# Reshaping a helical minibinder against HPr

The starting design was a 67-residue minibinder that laid three helices against the phosphocarrier protein HPr from Eubacteriales.

Target sequence: MVRAELTVMNEQGIHLGPANIIANLADKFESQIHFKTEYMDVNAKSIINLISGTFRQGDKILCVCSGPDEKEALEAMRDVLSRSLEGAKL

Starting binder: SNKLEEFEEKVKDLLEGGNPEIVKLMIKENKKMAKTTTEPKQKKFIKDRVKIAERLLKEYEKEKANQ

A model of the two together, with the target as the first chain:
Amino acid sequence: MVRAELTVMNEQGIHLGPANIIANLADKFESQIHFKTEYMDVNAKSIINLISGTFRQGDKILCVCSGPDEKEALEAMRDVLSRSLEGAKL
Amino acid sequence: SNKLEEFEEKVKDLLEGGNPEIVKLMIKENKKMAKTTTEPKQKKFIKDRVKIAERLLKEYEKEKANQ
């Protein structure tokens, strides 16, 4: 199990478009990937879980990855959350 | 700071954008999350989200029935 505090950098937060990008990237890993806050514990592989969250630009989340590729999964989440995803392609 | 208000605006935006099926999925998935969530603050927050989404979906469906 690995974890890191990450910051959501996308200007409009995690709405439907960015949620799709994040979930599809997360789905490439065998590890479980969760974004945790005081109020939320969401599965990063689920678009519906992600958009149910209230993740805005600047929000800090605890990313927890558990599995055989957990380090790679964490670094992928660090990278994607650091980006602007408005209009980005998969 | 008001995470429930942020969620309500998100559901309104989805419905205005013509995505009632996504809202139905959000309700279904959040009900599942509520059953498995043991942390009381998170569980209450999930249940409050379901109430908001169900209310807004009912209003949306009533408006469509009047068109």

In the middle of the site lay the target's helical residues Ile48, Ile51 and Ser52. From binder helix 2, Leu25, Met26 and Glu29 covered Ile48, Met26 also reached Ile51, and Asn30 hydrogen-bonded to Ser52, while Ile22 rested on the target's Leu16. Helix 1 ran past the target's loop bearing Thr54 and Arg56, and helix 3 faced another loop bearing Glu38, Tyr39 and Met40.

All structures and outcomes here were computed, with nothing measured in a lab. Each trial modified the running best, and its substitutions were carried forward only if the variant scored above it.

## Helix 2 and the contacts on either side

Trial 1 made Glu29Asp, shortening a side chain that lay against the target's Ile48. The variant scored below the starting design. Asp29 still touched Ile48 and added a hydrogen bond to the target's Asn49, while binder Glu6 slipped off target Thr54. With one methylene fewer, aspartate may have covered the isoleucine less well.

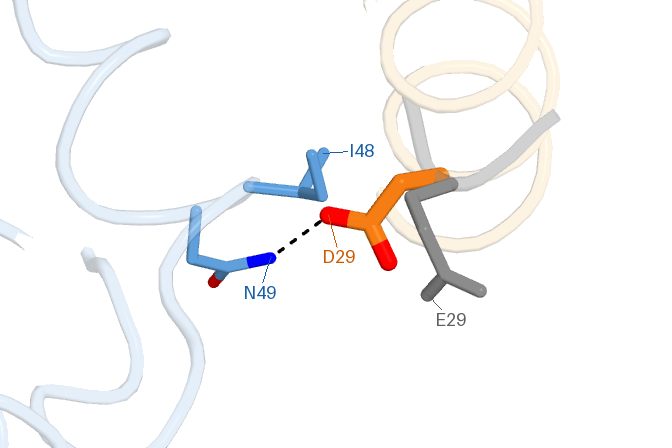
Glu29Asp beside target Ile48 and Asn49, with the old side chain gray, the new one orange and target residues blue. Throughout, dashed lines are the polar contacts of just the one model drawn; some don't hold up in repeat predictions, and the text doesn't count them.

Trial 2 combined Glu29Pro/Asn30His/Phe45Asp. On the target, the glutamate had touched Ile48, the asparagine had bonded to Ser52, and the phenylalanine had leaned on Tyr39 and Met40. This design scored far below the start and could not be placed reliably on HPr. Proline can break a helix, and aspartate suits a nonpolar surface poorly, but the effects were not separated.

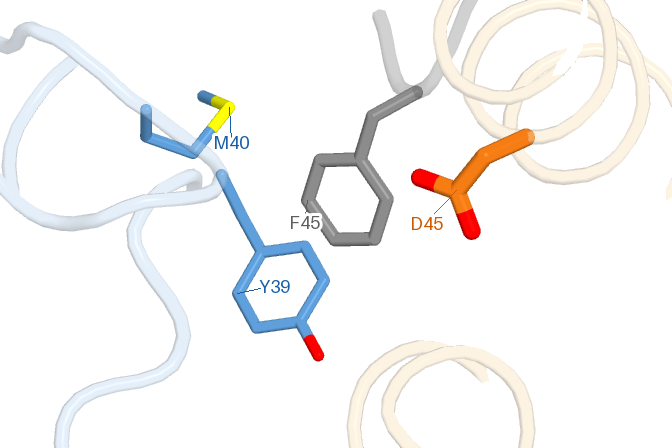
Phe45Asp with target Tyr39 and Met40.

Trial 3 introduced Glu6Arg/Ile46Leu/Arg49Gln. Glu6 had touched target Thr54 and formed a salt bridge with Arg56; in helix 3, Ile46 had no steady partner and Arg49 lay on target Met40. The result scored above the start and became the running best. Arg6 bonded to Thr54's backbone and paired with target Asp59, despite sitting near the positive Arg56. Leu46 took over Met40, and Gln49 bonded to the backbone of target Ser52. Binder Glu9 now paired with Arg56 and binder Met33 met target Asn49, although binder Lys3 and Lys10 lost their bonds to the target backbone. A better division of polar and nonpolar roles may explain the joint gain.

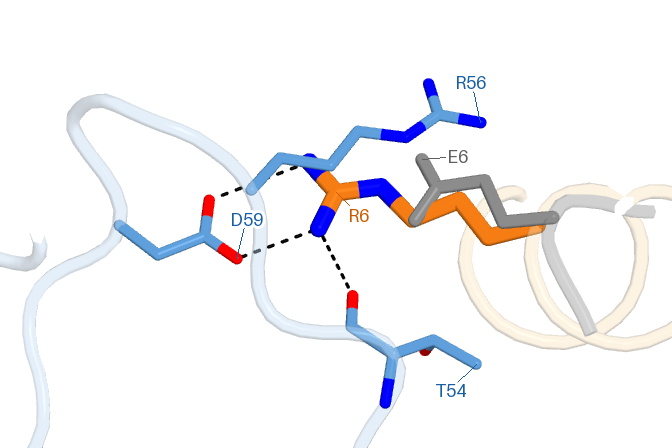
Glu6Arg among target Thr54, Arg56 and Asp59.

Trial 4 applied Glu29Asp to this new background, where the glutamate still lay on target Ile48. It scored below the running best. Aspartate again kept that contact and bonded to target Asn49, suggesting that the extra bond did not repay the shortening.

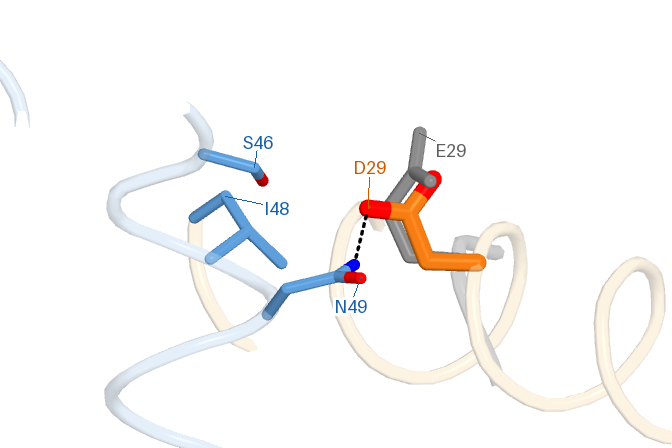
Glu29Asp near target Ser46, Ile48 and Asn49.

In trial 5, Arg6Lys/Met26Leu/Leu46Asp replaced the arginine spanning target Thr54, Arg56 and Asp59, the methionine on target Ile48 and Ile51, and the leucine on target Met40. The variant fell far below the running best, with no dependable pose. Placing a charge against Met40 was a plausible cause, though untested alone.

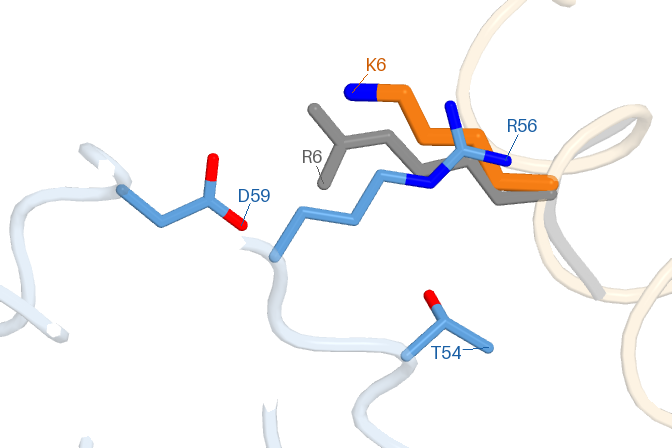
Arg6Lys, overlaid on the earlier design's pose, with target Thr54, Arg56 and Asp59.

## Helix 1 along the target's Ile51 and Arg56

Trial 6 made Glu8Asp/Lys10Asn/Met33Gln. Glu8 had no lasting contact, Lys10 touched target Ile51, and Met33 touched target Asn49. Scoring above the running best, the combination was kept. Asn10 stayed against Ile51 and hydrogen-bonded to its backbone and to target Arg56, whereas Asp8 remained free and Gln33 only grazed HPr. Binder Leu14 settled on target Leu16 and Ile51, and binder Arg6 gained a backbone hydrogen bond with Arg56. A neutral amide may have suited that positive neighborhood better than lysine, but the credit belonged to the set.

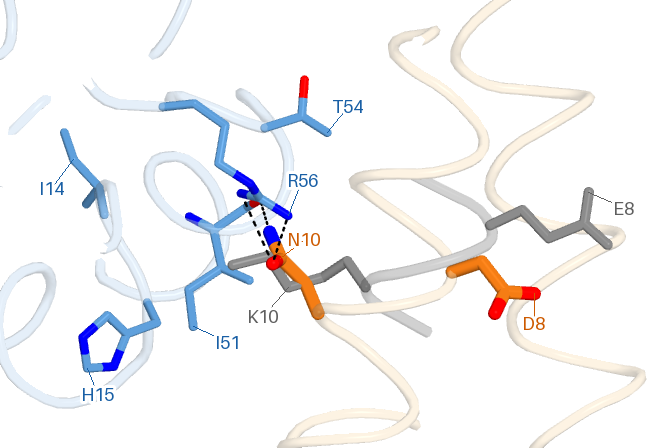
Lys10Asn and Glu8Asp, with target residues including Ile51, Thr54 and Arg56.

Trial 7, Leu14Ala/Asn19Met/Gln33Tyr, changed that leucine, a loop asparagine that brushed target Leu16, and the glutamine skimming target Met40 and Asn49. It scored far below the running best, and no trustworthy complex emerged. Lost nonpolar cover at position 14 or crowding by the tyrosine could have been responsible.

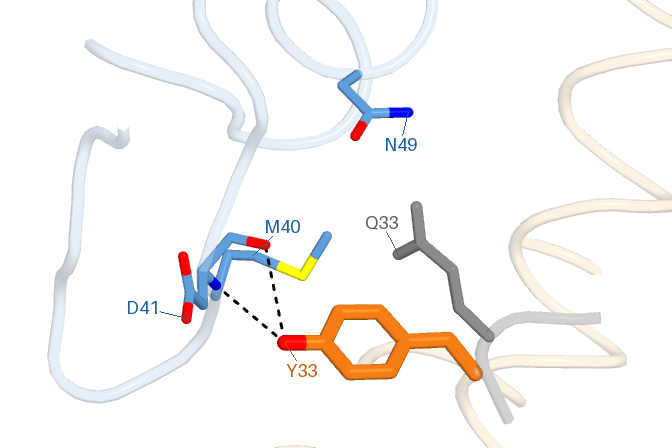
Gln33Tyr with target Met40, Asp41 and Asn49.

Trial 8 tested Arg6Met/Glu9Arg/Phe45Trp. Arg6 and Glu9 had formed salt bridges with target Asp59 and Arg56, respectively, and Phe45 had rested on target Tyr39 and Met40. The design landed far below the running best. Met6 spread over target Gly13, Thr54, Phe55 and Arg56, and Trp45 additionally reached Thr54. However, Arg9 found no partner, and binder Asn10 lost its hydrogen bonds. The added packing apparently could not replace the polar network.

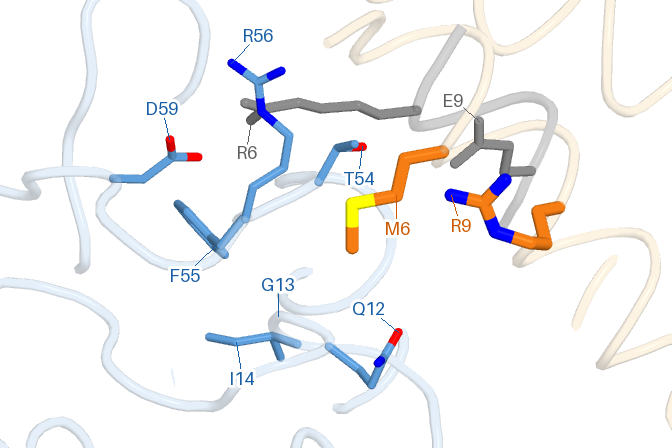
Arg6Met and Glu9Arg, with target residues including Gly13, Thr54, Phe55, Arg56 and Asp59.

## Facing the target's Met40 and Ile48

Trial 9 made Phe45Thr alone, exchanging the ring on target Tyr39 and Met40 for a small, branched side chain. It scored above the running best and was carried forward. Thr45 touched only Met40. The contacts did not explain the gain, though a smaller residue may have let helix 3 sit more comfortably against the loop.

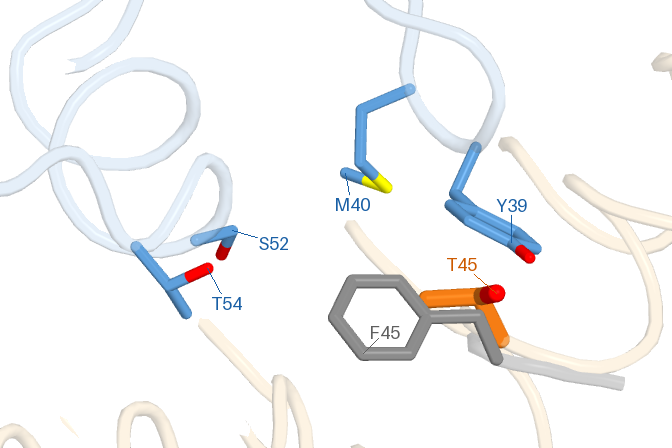
Phe45Thr with target Tyr39, Met40, Ser52 and Thr54.

Trial 10 placed Met26Leu over target Ile48 and Ile51, both touched by the methionine. It scored about level with the running best, so methionine stayed. Leucine kept both contacts, although binder Leu14 lost Ile51. Either nonpolar side chain seemed adequate, making this substitution an unlikely sole cause of the drop in trial 5.

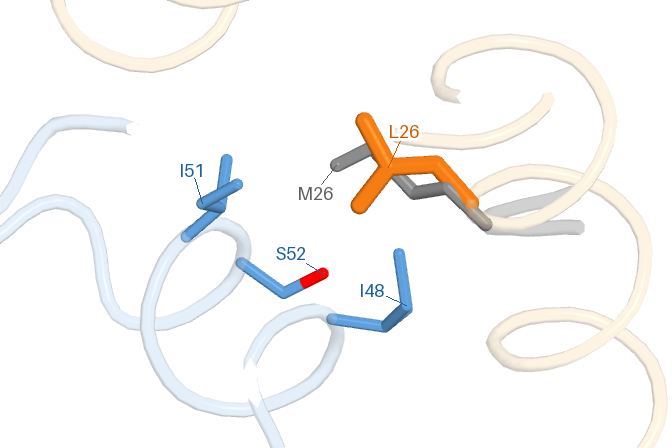
Met26Leu against target Ile48, Ile51 and Ser52.

## The N-terminal end of helix 1

Trial 11, Arg6Glu, reversed the charge of the residue that bonded to target Thr54, lay along Arg56 and paired with Asp59. The variant scored roughly even with the running best and was not adopted. Glu6 kept the packing and backbone bond with Arg56 but sat near the negative Asp59. Binder Lys3 took over the bond to Thr54's backbone, perhaps compensating. With opposite target charges nearby, either sign at position 6 probably involved a trade.

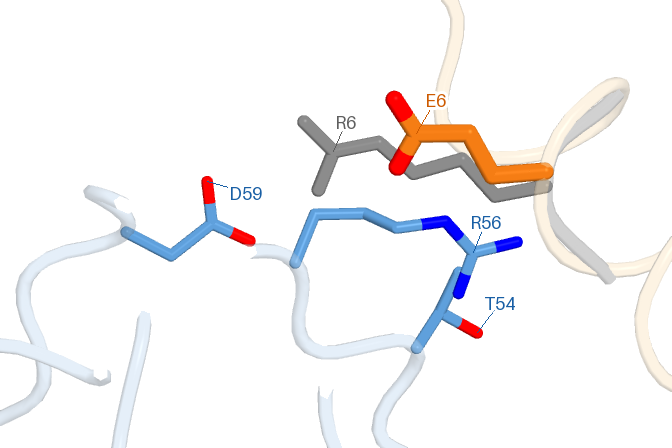
Arg6Glu beside target Thr54, Arg56 and Asp59.

Trial 12 brought Lys3Pro/Asn19Leu/Thr36Glu. Lys3 had rested on target Tyr39, Asn19 had brushed target Leu16, and Thr36 had no regular partner. This scored below the running best. Pro3 and Leu19 made only glancing contacts, and Glu36 none that lasted. Binder Glu29 gained a bond to target Asn49, but binder Asn10 and Leu14 no longer packed against target Ile51, and Leu14 also left Leu16. Helix 1 may have shifted.

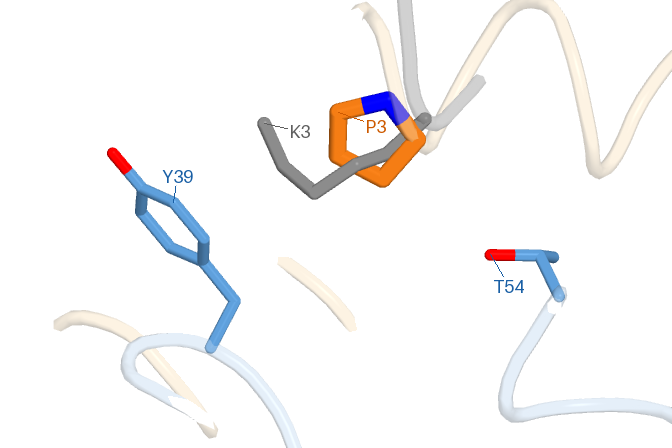
Lys3Pro with target Tyr39 and Thr54.

In trial 13, Arg6Asn put a short amide where arginine had reached target Thr54, Arg56 and Asp59. It came out far below the running best. Asn6 retained only the packing and backbone bond with Arg56. Glutamate had kept no more, but this time binder Lys3 did not pick up Thr54, which may account for part of the difference.

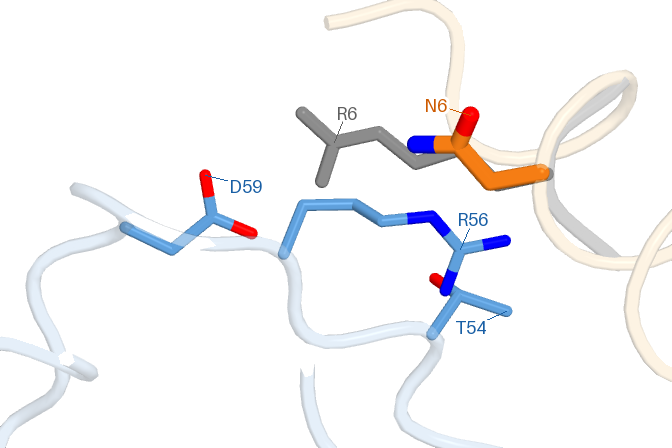
Arg6Asn near target Thr54, Arg56 and Asp59.

Trial 14 tried Arg6Pro against the same target residues. The variant scored far below the running best. Pro6 touched target Thr54 and Arg56 but lacked the Thr54 hydrogen bond and the salt bridge. Binder Asn10 also lost its bond to Arg56, and binder Leu14 left target Ile51. Proline's rigid ring and missing amide hydrogen may have distorted the helix.

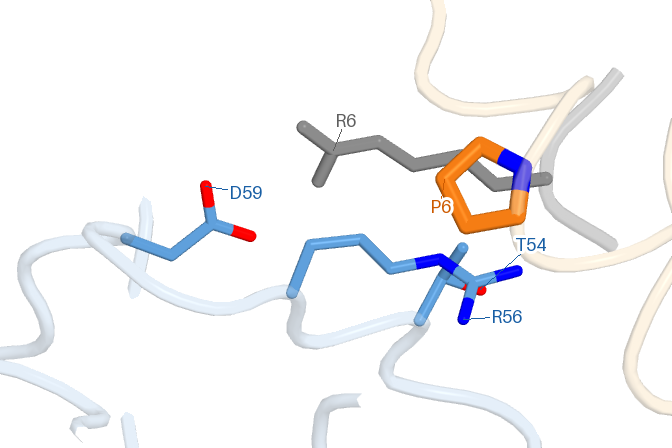
Arg6Pro with target Thr54, Arg56 and Asp59.

## Around the target's Ile51, Ser52 and Met40

Trial 15 combined Asn10Ala/Asp13Thr/Gln33Met. Asn10 had bonded to target Ile51 and Arg56, Asp13 had no stable contact, and Gln33 had skimmed target Asp41 and Asn49. The design scored on a par with the running best, which stayed in place. Ala10 scarcely reached Ile51 and Thr13 remained free, but Met33 packed against Asn49 and binder Gln42 bonded to Asp41's backbone. Those gains may have offset the losses, or the asparagine's bonds may have mattered little.

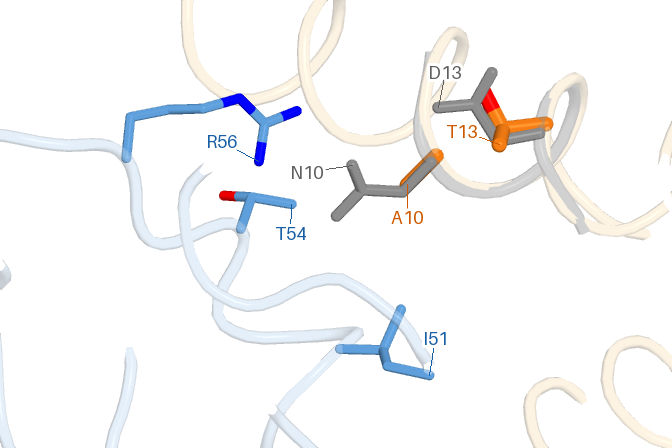
Asn10Ala and Asp13Thr with target Ile51, Thr54 and Arg56.

Trial 16, Leu46Tyr, enlarged the residue lying on target Met40. It scored below the running best. Tyr46 kept Met40 and bonded to the backbone of target Asp41, and further hydrogen bonds appeared elsewhere. Yet binder Asn10 and Leu14 lost their packing against target Ile51, suggesting that the ring tilted the binder at the expense of helix 1.

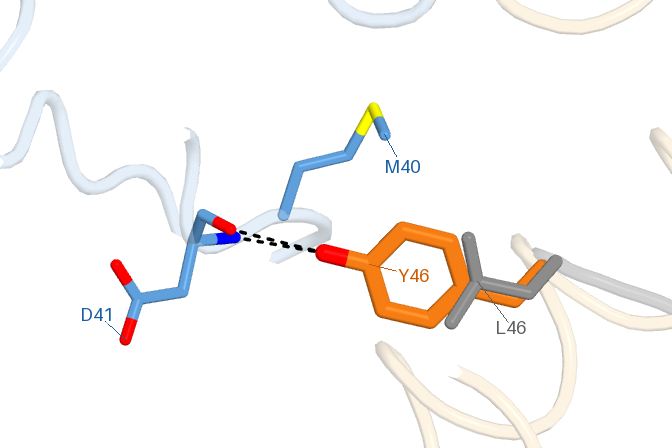
Leu46Tyr beside target Met40 and Asp41.

Trial 17 made Arg6Ile/Asn30Trp/Thr45Ile, changing the partners of target Thr54, Arg56 and Asp59, of Ser52, and of Met40, respectively. The variant dropped far below the running best, and its placement was uncertain. Tryptophan may have been too bulky for the middle of the interface, and isoleucine could not supply arginine's polar contacts.

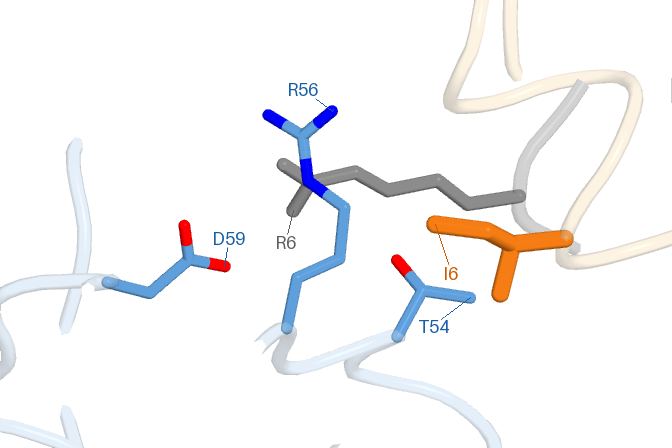
Arg6Ile with target Thr54, Arg56 and Asp59.

Trial 18 used Asn30Ser alone to shorten the side chain bonded to target Ser52. This scored below the running best. Ser30 hardly reached Ser52, and binder Asn10 and Leu14 lost their packing on the target. Asparagine's reach probably helped to position the whole binder.

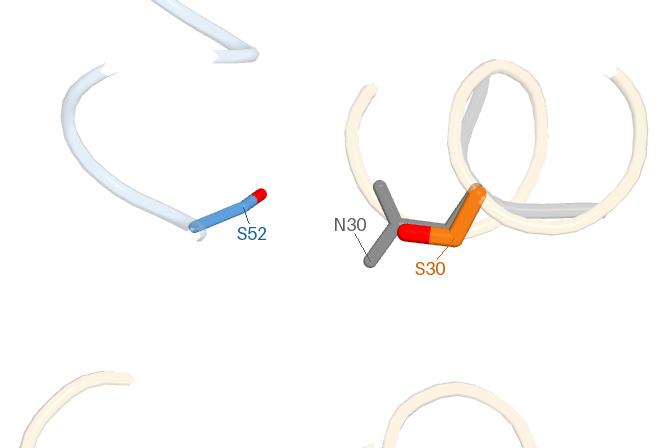
Asn30Ser opposite target Ser52.

Trial 19 joined Asp8Glu/Asn10Ala/Glu29Asp. Asp8 had no steady partner, Asn10 had bonded to target Ile51 and Arg56, and Glu29 had covered target Ile48. The result scored below the running best. Neither Glu8 nor Ala10 held a contact, Asp29 traded Ile48 for a bond to target Asn49, and binder Leu14 left Ile51. The decline fitted the earlier aspartate trials, though the other substitutions may have contributed.

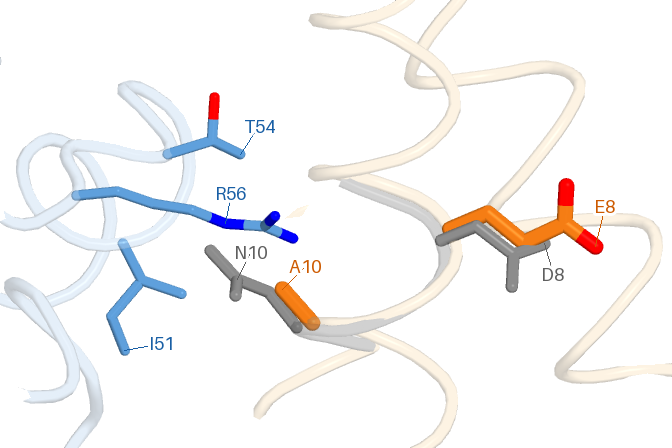
Asn10Ala and Asp8Glu with target Ile51, Thr54 and Arg56.

## The whole interface

The overall best came from trial 9 and carried Glu6Arg/Glu8Asp/Lys10Asn/Met33Gln/Phe45Thr/Ile46Leu/Arg49Gln. It scored far above the start, with a confidently predicted interface.

Final binder: SNKLERFDENVKDLLEGGNPEIVKLMIKENKKQAKTTTEPKQKKTLKDQVKIAERLLKEYEKEKANQ

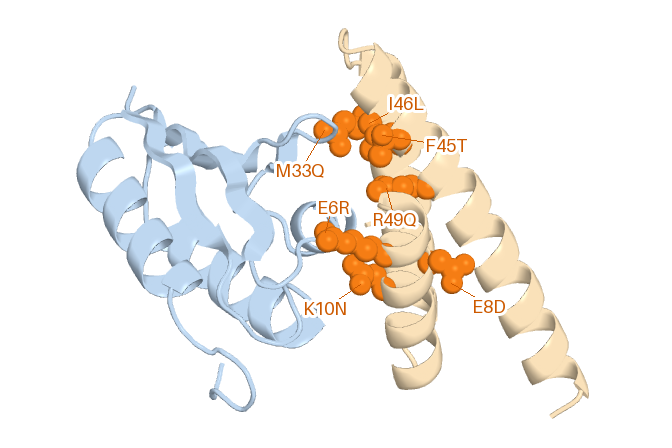
The final complex, with the target pale blue, the binder pale orange and side chains that differ from the start as orange spheres.

The predictions favored nonpolar cover over the target's Leu16, Ile48 and Ile51, supplied by binder Leu14, Ile22, Leu25 and either methionine or leucine at 26. Beside these, they preferred glutamate to aspartate at 29, and asparagine to serine at 30 for reaching target Ser52. Against target Met40 they favored modest size, with threonine at binder position 45 and leucine at 46. Binder Phe7 and Gln49 also met Ser52, though neither was tested alone.

Near target Thr54, Arg56 and Asp59, the favored designs had a long, charged residue at binder position 6, either arginine or glutamate, and a hydrogen bond to Thr54's backbone. Binder Glu9 and Asn10 engaged Arg56, although the asparagine was replaceable in one combination.

The predictions disfavored asparagine or proline at binder position 6 and the aromatic rings tried at 45 and 46. Less certainly, they also disfavored aspartate facing target Met40. New hydrogen bonds at the rim were no guarantee of improvement, particularly when packing on the target's central isoleucines was lost.